The target was a LysR family transcriptional regulator from Pseudomonadota, possibly a single domain of it.

Target sequence: MATDLDDLNDFVAVARARGFREAARTAGTSASRLSDTVRRLEAQLGVRLFNRTTRSVALTQAGQELLARLAP

Starting nanobody, numbered sequentially along the chain: QVQLQESGGGLVQAGGSLRLSCAASGSISSFNIMGWYRQAPGKEREFVATITSGGSTNYADSVKGRFTISRDNAKNTVYLQMNSLKPEDTAVYYCAVLDLGSARSIPGKKYWGQGTQVTVSS

The two are predicted to dock like this:
């Protein structure tokens, strides 16, 4: 289970923005920092949270489940 | 603007119990995560436990089975029941809240309490 609130905050930001660049712009940070945070979170959980194609960023099933678990 | 106030810390002998409380004042959305972190002298702040507004919990391995996190959503208050305390649990315990808000709340907002001292003597 993820232990760092900053990591969860970044995950939700990317999920809501549907992209690392858009999330970074909205949050006032860099896309590389968000990507590093997401990779760390994925390694911690042992799953991929996003599908990253050349043109899109979308939640995996595990990513959707994590988001649902965080939501009320 | 959210303010967090911890209470319930103190001095206790090893094997004893304490219950920490943290009340959030101000407006917090229903999409939030509350948690406890601790920092011993000369060490980095470390994760203890979190609980989502829906009640899902997560614990550090070092406290699993001894500590229980719970929350009262009506009072915006999170609790940490600490049983079978050890000297190694000695630290300042900090309450934290991540308010994830709505989809327009990018990024969410994180708040910290001032901390409450827990000292476990052998």
């Amino acid at each position: 289970m993820a232990t760092d609130l900053d990591d969860l905050n970044d995950f939700v930001a990317v999920a809501r923005a549907r992209g690392f660049r858009e999330a970074a712009r909205t949050a006032g940070t860099s896309a590389s920092r968000l990507s590093d945070t997401v990779r760390r979170l994925e390694a911690q959980l042992g799953v991929r949270l996003f599908n990253r194609t050349t043109r899109s960023v979308a939640l995996t099933q595990a990513g959707q489940e994590l988001l649902a678990r965080l939501a009320p | 603007q959210v303010q967090l106030q911890e209470s319930g810390g103190g001095l206790v002998q090893a094997g004893g119990s304490l219950r920490l409380s943290c009340a959030a004042s101000g407006s917090i959305s229903s999409f939030n995560i509350m948690g406890w972190y601790r920092q011993a002298p000369g060490k980095e702040r470390e994760f203890v436990a979190t609980i989502t507004s829906g009640g899902s919990t997560n614990y550090a391995d070092s406290v699993k089975g001894r500590f229980t996190i719970s929350r009262d959503n009506a009072k915006n208050t999170v609790y940490l029941q600490m049983n079978s305390l050890k000297p190694e649990d000695t630290a300042v315990y900090y309450c934290a809240v991540l308010d994830l808000g709505s989809a327009r709340s990018i990024p969410g907002k994180k708040y910290w309490g001032q901390g409450t001292q827990v000292t476990v003597s052998s």

All structures and binding outcomes described here were computed by a predictive model rather than measured.

The first mutant combined L100->F, S102->G and S105->V in CDR3 and was expected to hurt binding severely. Originally, L100 lay against target N9 and V12, and the backbones of L100 and S102 hydrogen-bonded to target R16, which S105 only grazed. The mutant could not be placed reliably on the target; glycine may have loosened the loop.

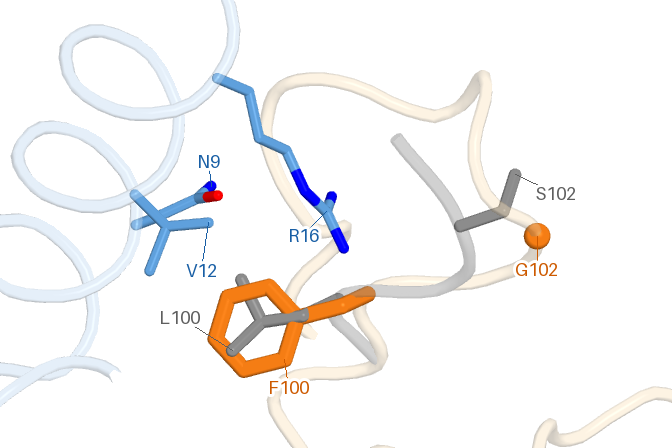
L100->F and S102->G overlaid on the earlier pose near target N9, V12 and R16, with old side chains gray, new ones orange and target residues blue. These views use one predicted model apiece and draw its polar contacts as dashes; only those that persist from model to model count as bonds in the text.

With S102->G, S105->V and P107->L, the expected harm was again large. P107 had rested on target A27, but no dependable pose remained. Removing a rigid proline while adding a flexible glycine could have left CDR3 poorly organized.

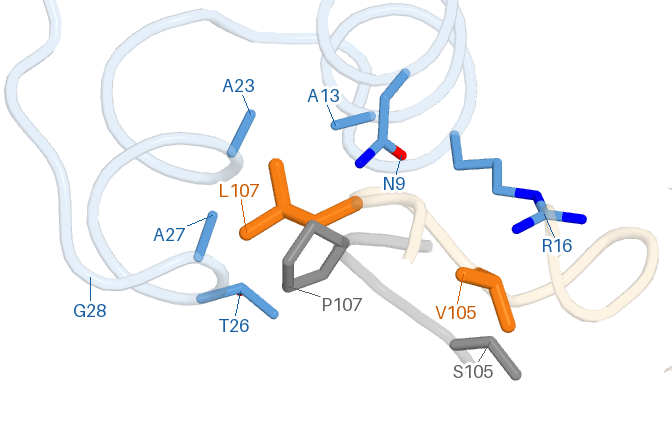
P107->L and S105->V overlaid on the earlier pose near target N9, R16 and A27.

S30->N in CDR1, with L100->F and S105->V, was also expected to hurt greatly. S30 had only brushed target P72, and these edits introduced no glycine, so the old contacts did not explain why the pose became uncertain.

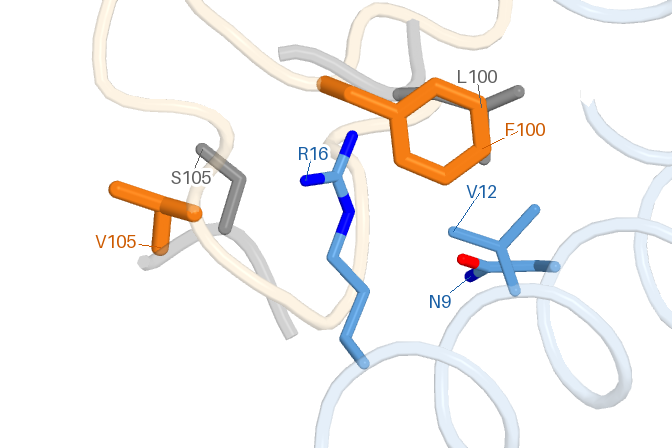
L100->F and S105->V near target N9, V12 and R16.

Together, L100->F, S105->V and P107->L were expected to help, and this mutant became the incumbent. F100 gave up target N9 but retained V12 and the backbone bond to R16. L107 now reached N9 as well as A27, and V105 added a backbone bond to R16. Binder F31 gained target V12, while binder N58 lost its bond to the target's A2 backbone. The larger nonpolar side chains plausibly complemented each other along the target helix, since each edit had previously fared badly in other combinations.

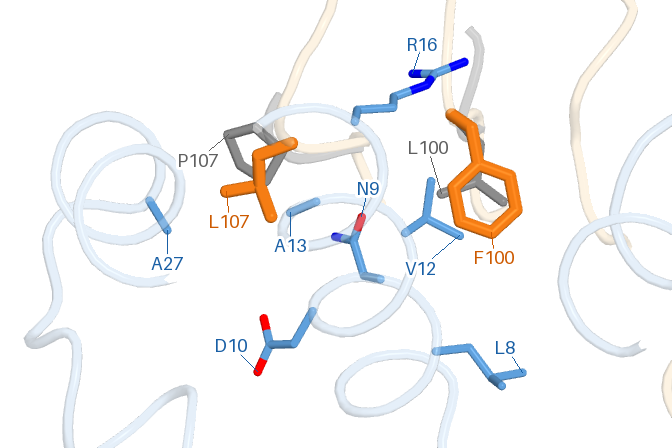
L100->F and P107->L near target N9, V12, R16 and A27.

T57->Y in CDR2, with F100->Q and I106->V, was expected to hurt badly. The T57 backbone had bonded to target R69, and I106 had nestled among target A13, R16, A17, A23 and T26. No reliable pose emerged, perhaps because polar glutamine and smaller valine both reduced hydrophobic packing.

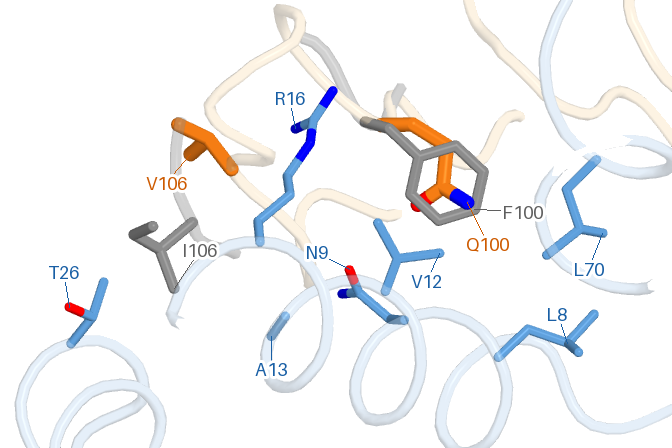
I106->V and F100->Q overlaid on the earlier pose near target V12, A13, R16 and T26.

F100->L, A103->S and V105->I were expected to do serious harm. Binder A103 had scarcely met target R16, whereas F100 and V105 both bonded to it. Leucine had served at position 100 in the starting design, so the uncertain pose probably reflected the combination.

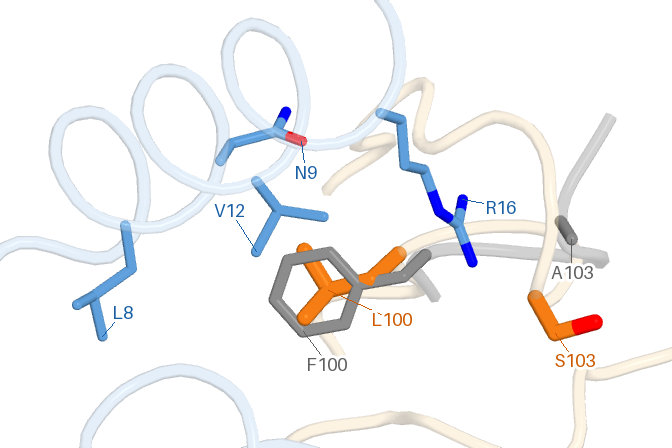
F100->L and A103->S overlaid on the earlier pose near target V12 and R16.

Pairing S102->G with K110->L was expected to hurt considerably. K110, in CDR3, had lain against target L5 and formed a salt bridge with target D6. Leucine cannot make that bridge, but without a trustworthy pose its effect could not be separated from that of the recurring glycine.

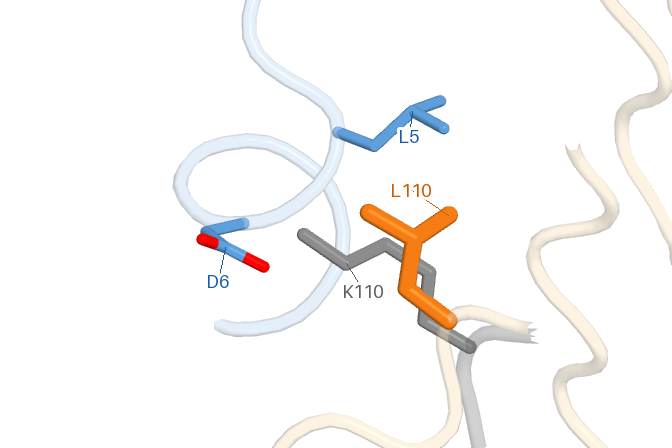
K110->L overlaid on the earlier pose near target L5 and D6.

Substantial harm was likewise expected from A103->P, V105->I and L107->S, and the binder's placement was unresolved. Serine would offer little to replace the packing of L107 on target N9 and A27, and proline might distort the stretch facing target R16.

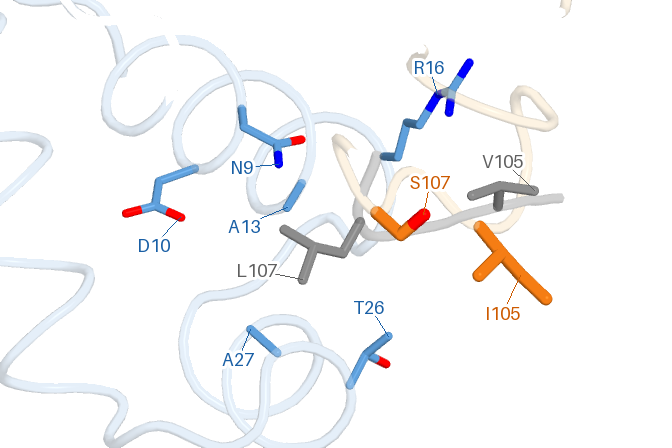
L107->S and V105->I overlaid on the earlier pose near target N9, R16 and A27.

A103->V with I106->V was expected to hurt, though less drastically. Position 103 stayed marginal to target R16. V106, one carbon shorter than isoleucine, kept target A13 and T26 but lost R16, A17 and A23, suggesting that it underfilled the hollow between them.

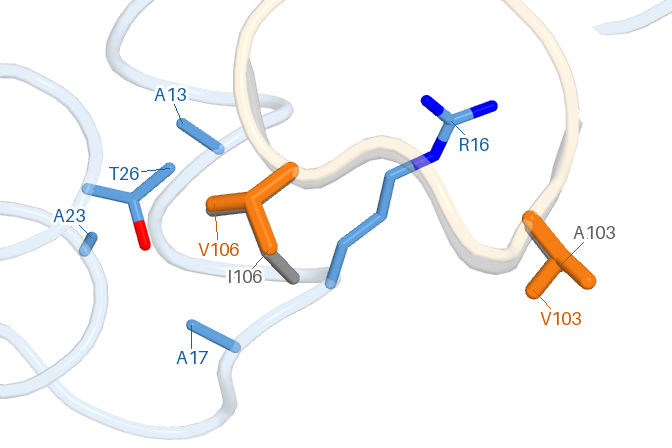
I106->V and A103->V near target A13, R16, A17, A23 and T26.

The CDR3 edits L98->H and F100->E were expected to hurt markedly. L98 had covered target L5 and N9, and F100 target V12. The binder now sat differently, with H98 bonding to the backbone of target Q44 and touching L45, and E100 finding no steady partner. Polar and charged groups probably suited the original, largely nonpolar patch poorly.

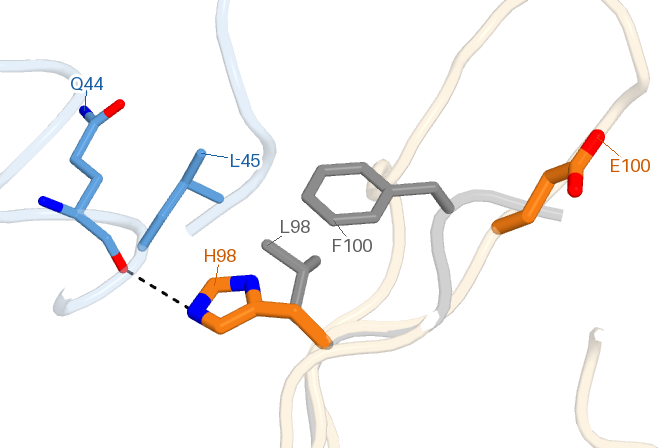
L98->H and F100->E near target Q44 and L45, with the old binder overlaid on the new pose.

G101->K, G108->Y and K110->F were expected to be very harmful and yielded no credible pose. The backbones of binder G101 and G108 had bonded to target R16 and N9, respectively. Bulky replacements may have prevented that close approach, and phenylalanine also ruled out the bridge to target D6.

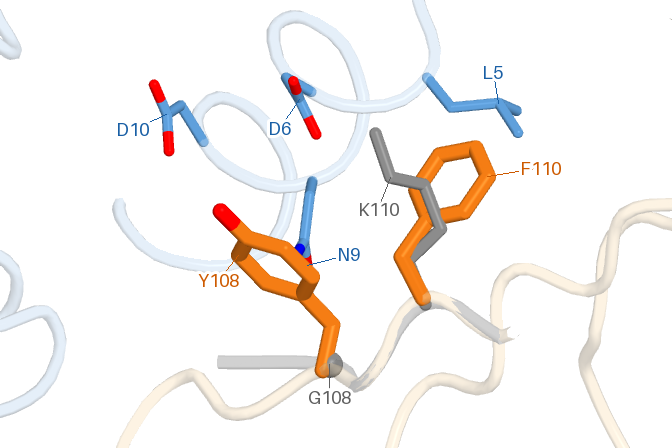
G108->Y and K110->F overlaid on the earlier pose near target L5, D6 and N9.

I33->V in CDR1 and S53->V in CDR2 were expected to help, giving a new incumbent. Where I33 had pressed on target L5, V33 only skimmed L5 and L70, while V53 turned a glancing contact with target P72 into packing. Binder T52 and N58 gained bonds to the target backbone at R69 and A2, respectively, and binder L98 reached target L8. Valine suits proline's nonpolar ring, although the smaller residue 33 may also have let the binder settle.

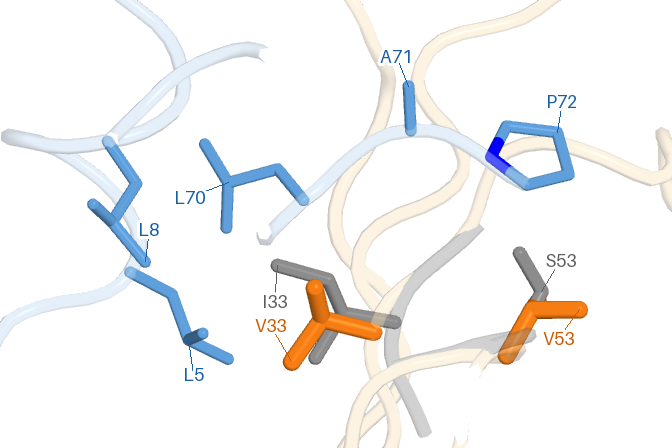
I33->V and S53->V near target L5, L70 and P72.

For G101->Y with I106->L, the expectation was heavy harm, and the pose was indeterminate. Tyrosine may have crowded the backbone bond to target R16, and leucine, branched differently from isoleucine, may have fitted poorly between target A13 and T26.

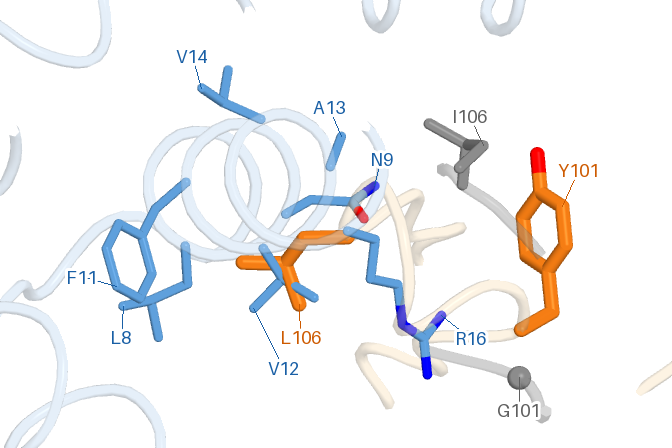
I106->L and G101->Y overlaid on the earlier pose near target V12, A13 and R16.

S30->N, T52->A and K110->L were expected to help and were carried into the incumbent. N30 remained peripheral to target P72. A52 kept target L70 but lost the bond to R69, L110 kept target L5 without the D6 bridge, and binder L98 lost target L8. These losses did not explain the gain, although leucine is a natural partner for L5. The bridge was evidently dispensable here, which made S102->G the likelier liability in its earlier pairing with K110->L.

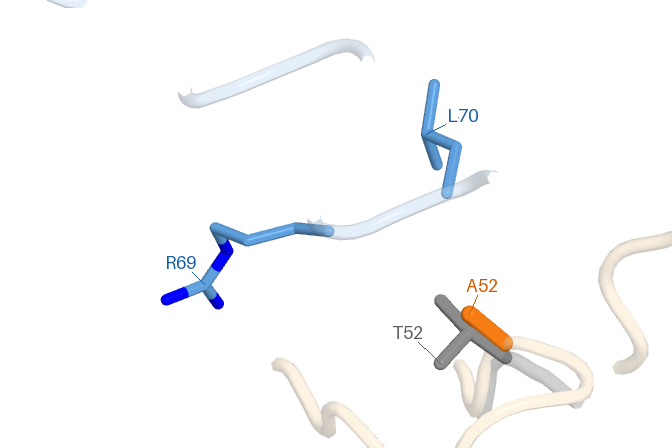
T52->A near target R69 and L70.

V33->I, V105->I and L110->R were expected to hurt sharply. Yet I33 packed on target L5 again, I105 kept the backbone bond to target R16, and R110 touched L5 while restoring the D6 bridge. Binder N58 traded its bond to target A2 for one to T3. The contacts offered no clear cause, but regaining the charge pair was not enough.

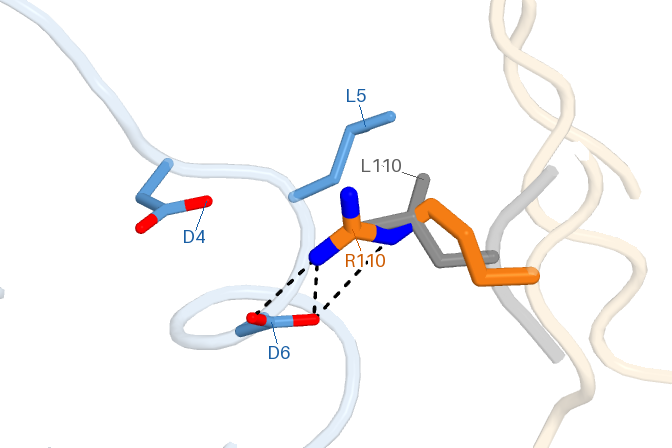
L110->R near target D4, L5 and D6.

N30->S, F100->V and S102->M were expected to hurt a great deal, leaving no reliable pose. Position 30 had hardly met the target, but F100 by then spanned target L8 and V12, probably beyond valine's reach. Methionine might also have disturbed the backbone bond from position 102 to target R16.

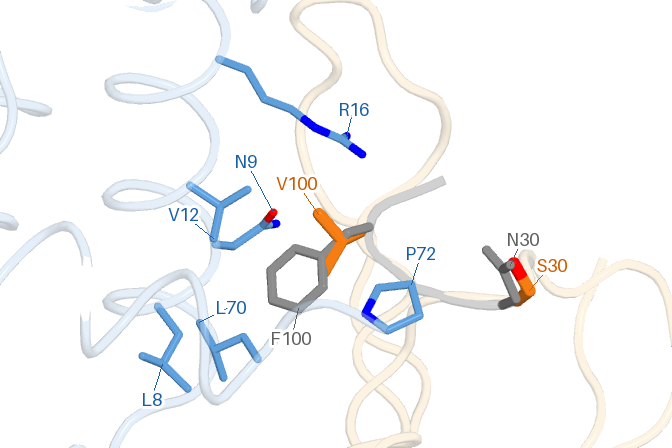
F100->V and N30->S overlaid on the earlier pose near target L8, V12, R16 and P72.

Severe harm was expected from N30->M, N58->L and S102->Q, and the placement was again uncertain. N58, in CDR2, had hydrogen-bonded to the backbone of target M1 and A2, which a leucine side chain cannot do. Replacing binder S102 beside target R16 may have contributed too.

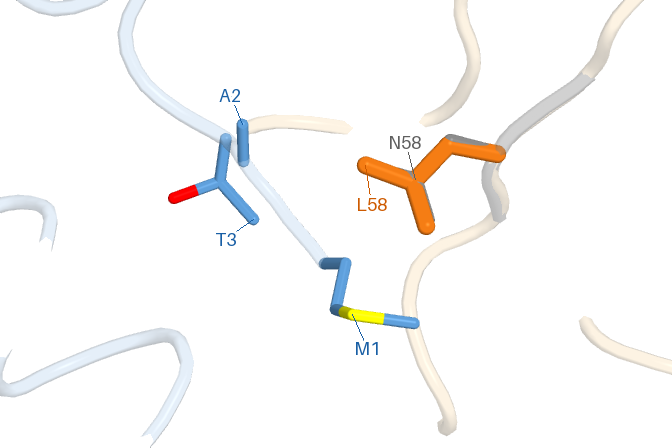
N58->L overlaid on the earlier pose near target M1, A2 and T3.

The best design therefore carried S30->N, I33->V, T52->A, S53->V, L100->F, S105->V, P107->L and K110->L. It had a confidently modelled interface and was predicted to bind far better than the starting nanobody.

Final sequence: QVQLQESGGGLVQAGGSLRLSCAASGSISNFNVMGWYRQAPGKEREFVATIAVGGSTNYADSVKGRFTISRDNAKNTVYLQMNSLKPEDTAVYYCAVLDFGSARVILGKLYWGQGTQVTVSS

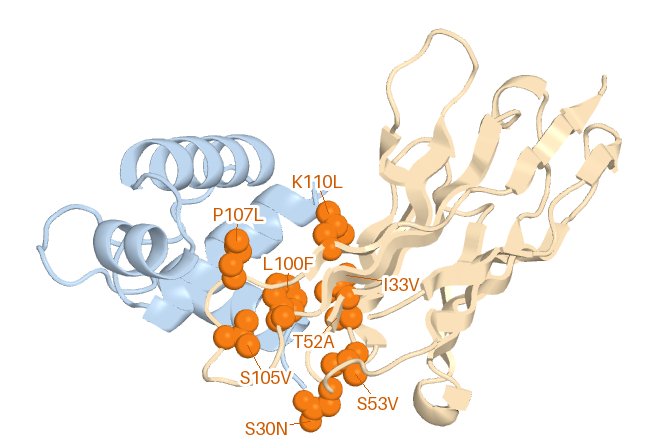
The final complex, with the target pale blue, the binder pale orange and side chains differing from the start as orange spheres.

Overall, the predictions favored a nonpolar CDR3 surface against the target's helices: L98 and L110 on target L5, F100 on L8 and V12, I106 between A13 and T26, and L107 on N9 and A27. The binder's backbone held target R16 through F100, G101, S102 and V105, and target N9 through G108. On either side, binder F31, A52 and V53 covered target L70 to P72, while polar N58 and framework Y37 bonded to the target's N-terminal backbone, with framework F47 against T3. A salt bridge to target D6 was unnecessary.

The predictions disfavored polar residues at binder positions 98, 100 and 107, bulk at G101 and G108, isoleucine at 105, and the replacements tried for N58, S102 and I106. Because every mutant combined edits, these preferences remained inferences, and several depended on the accompanying residues.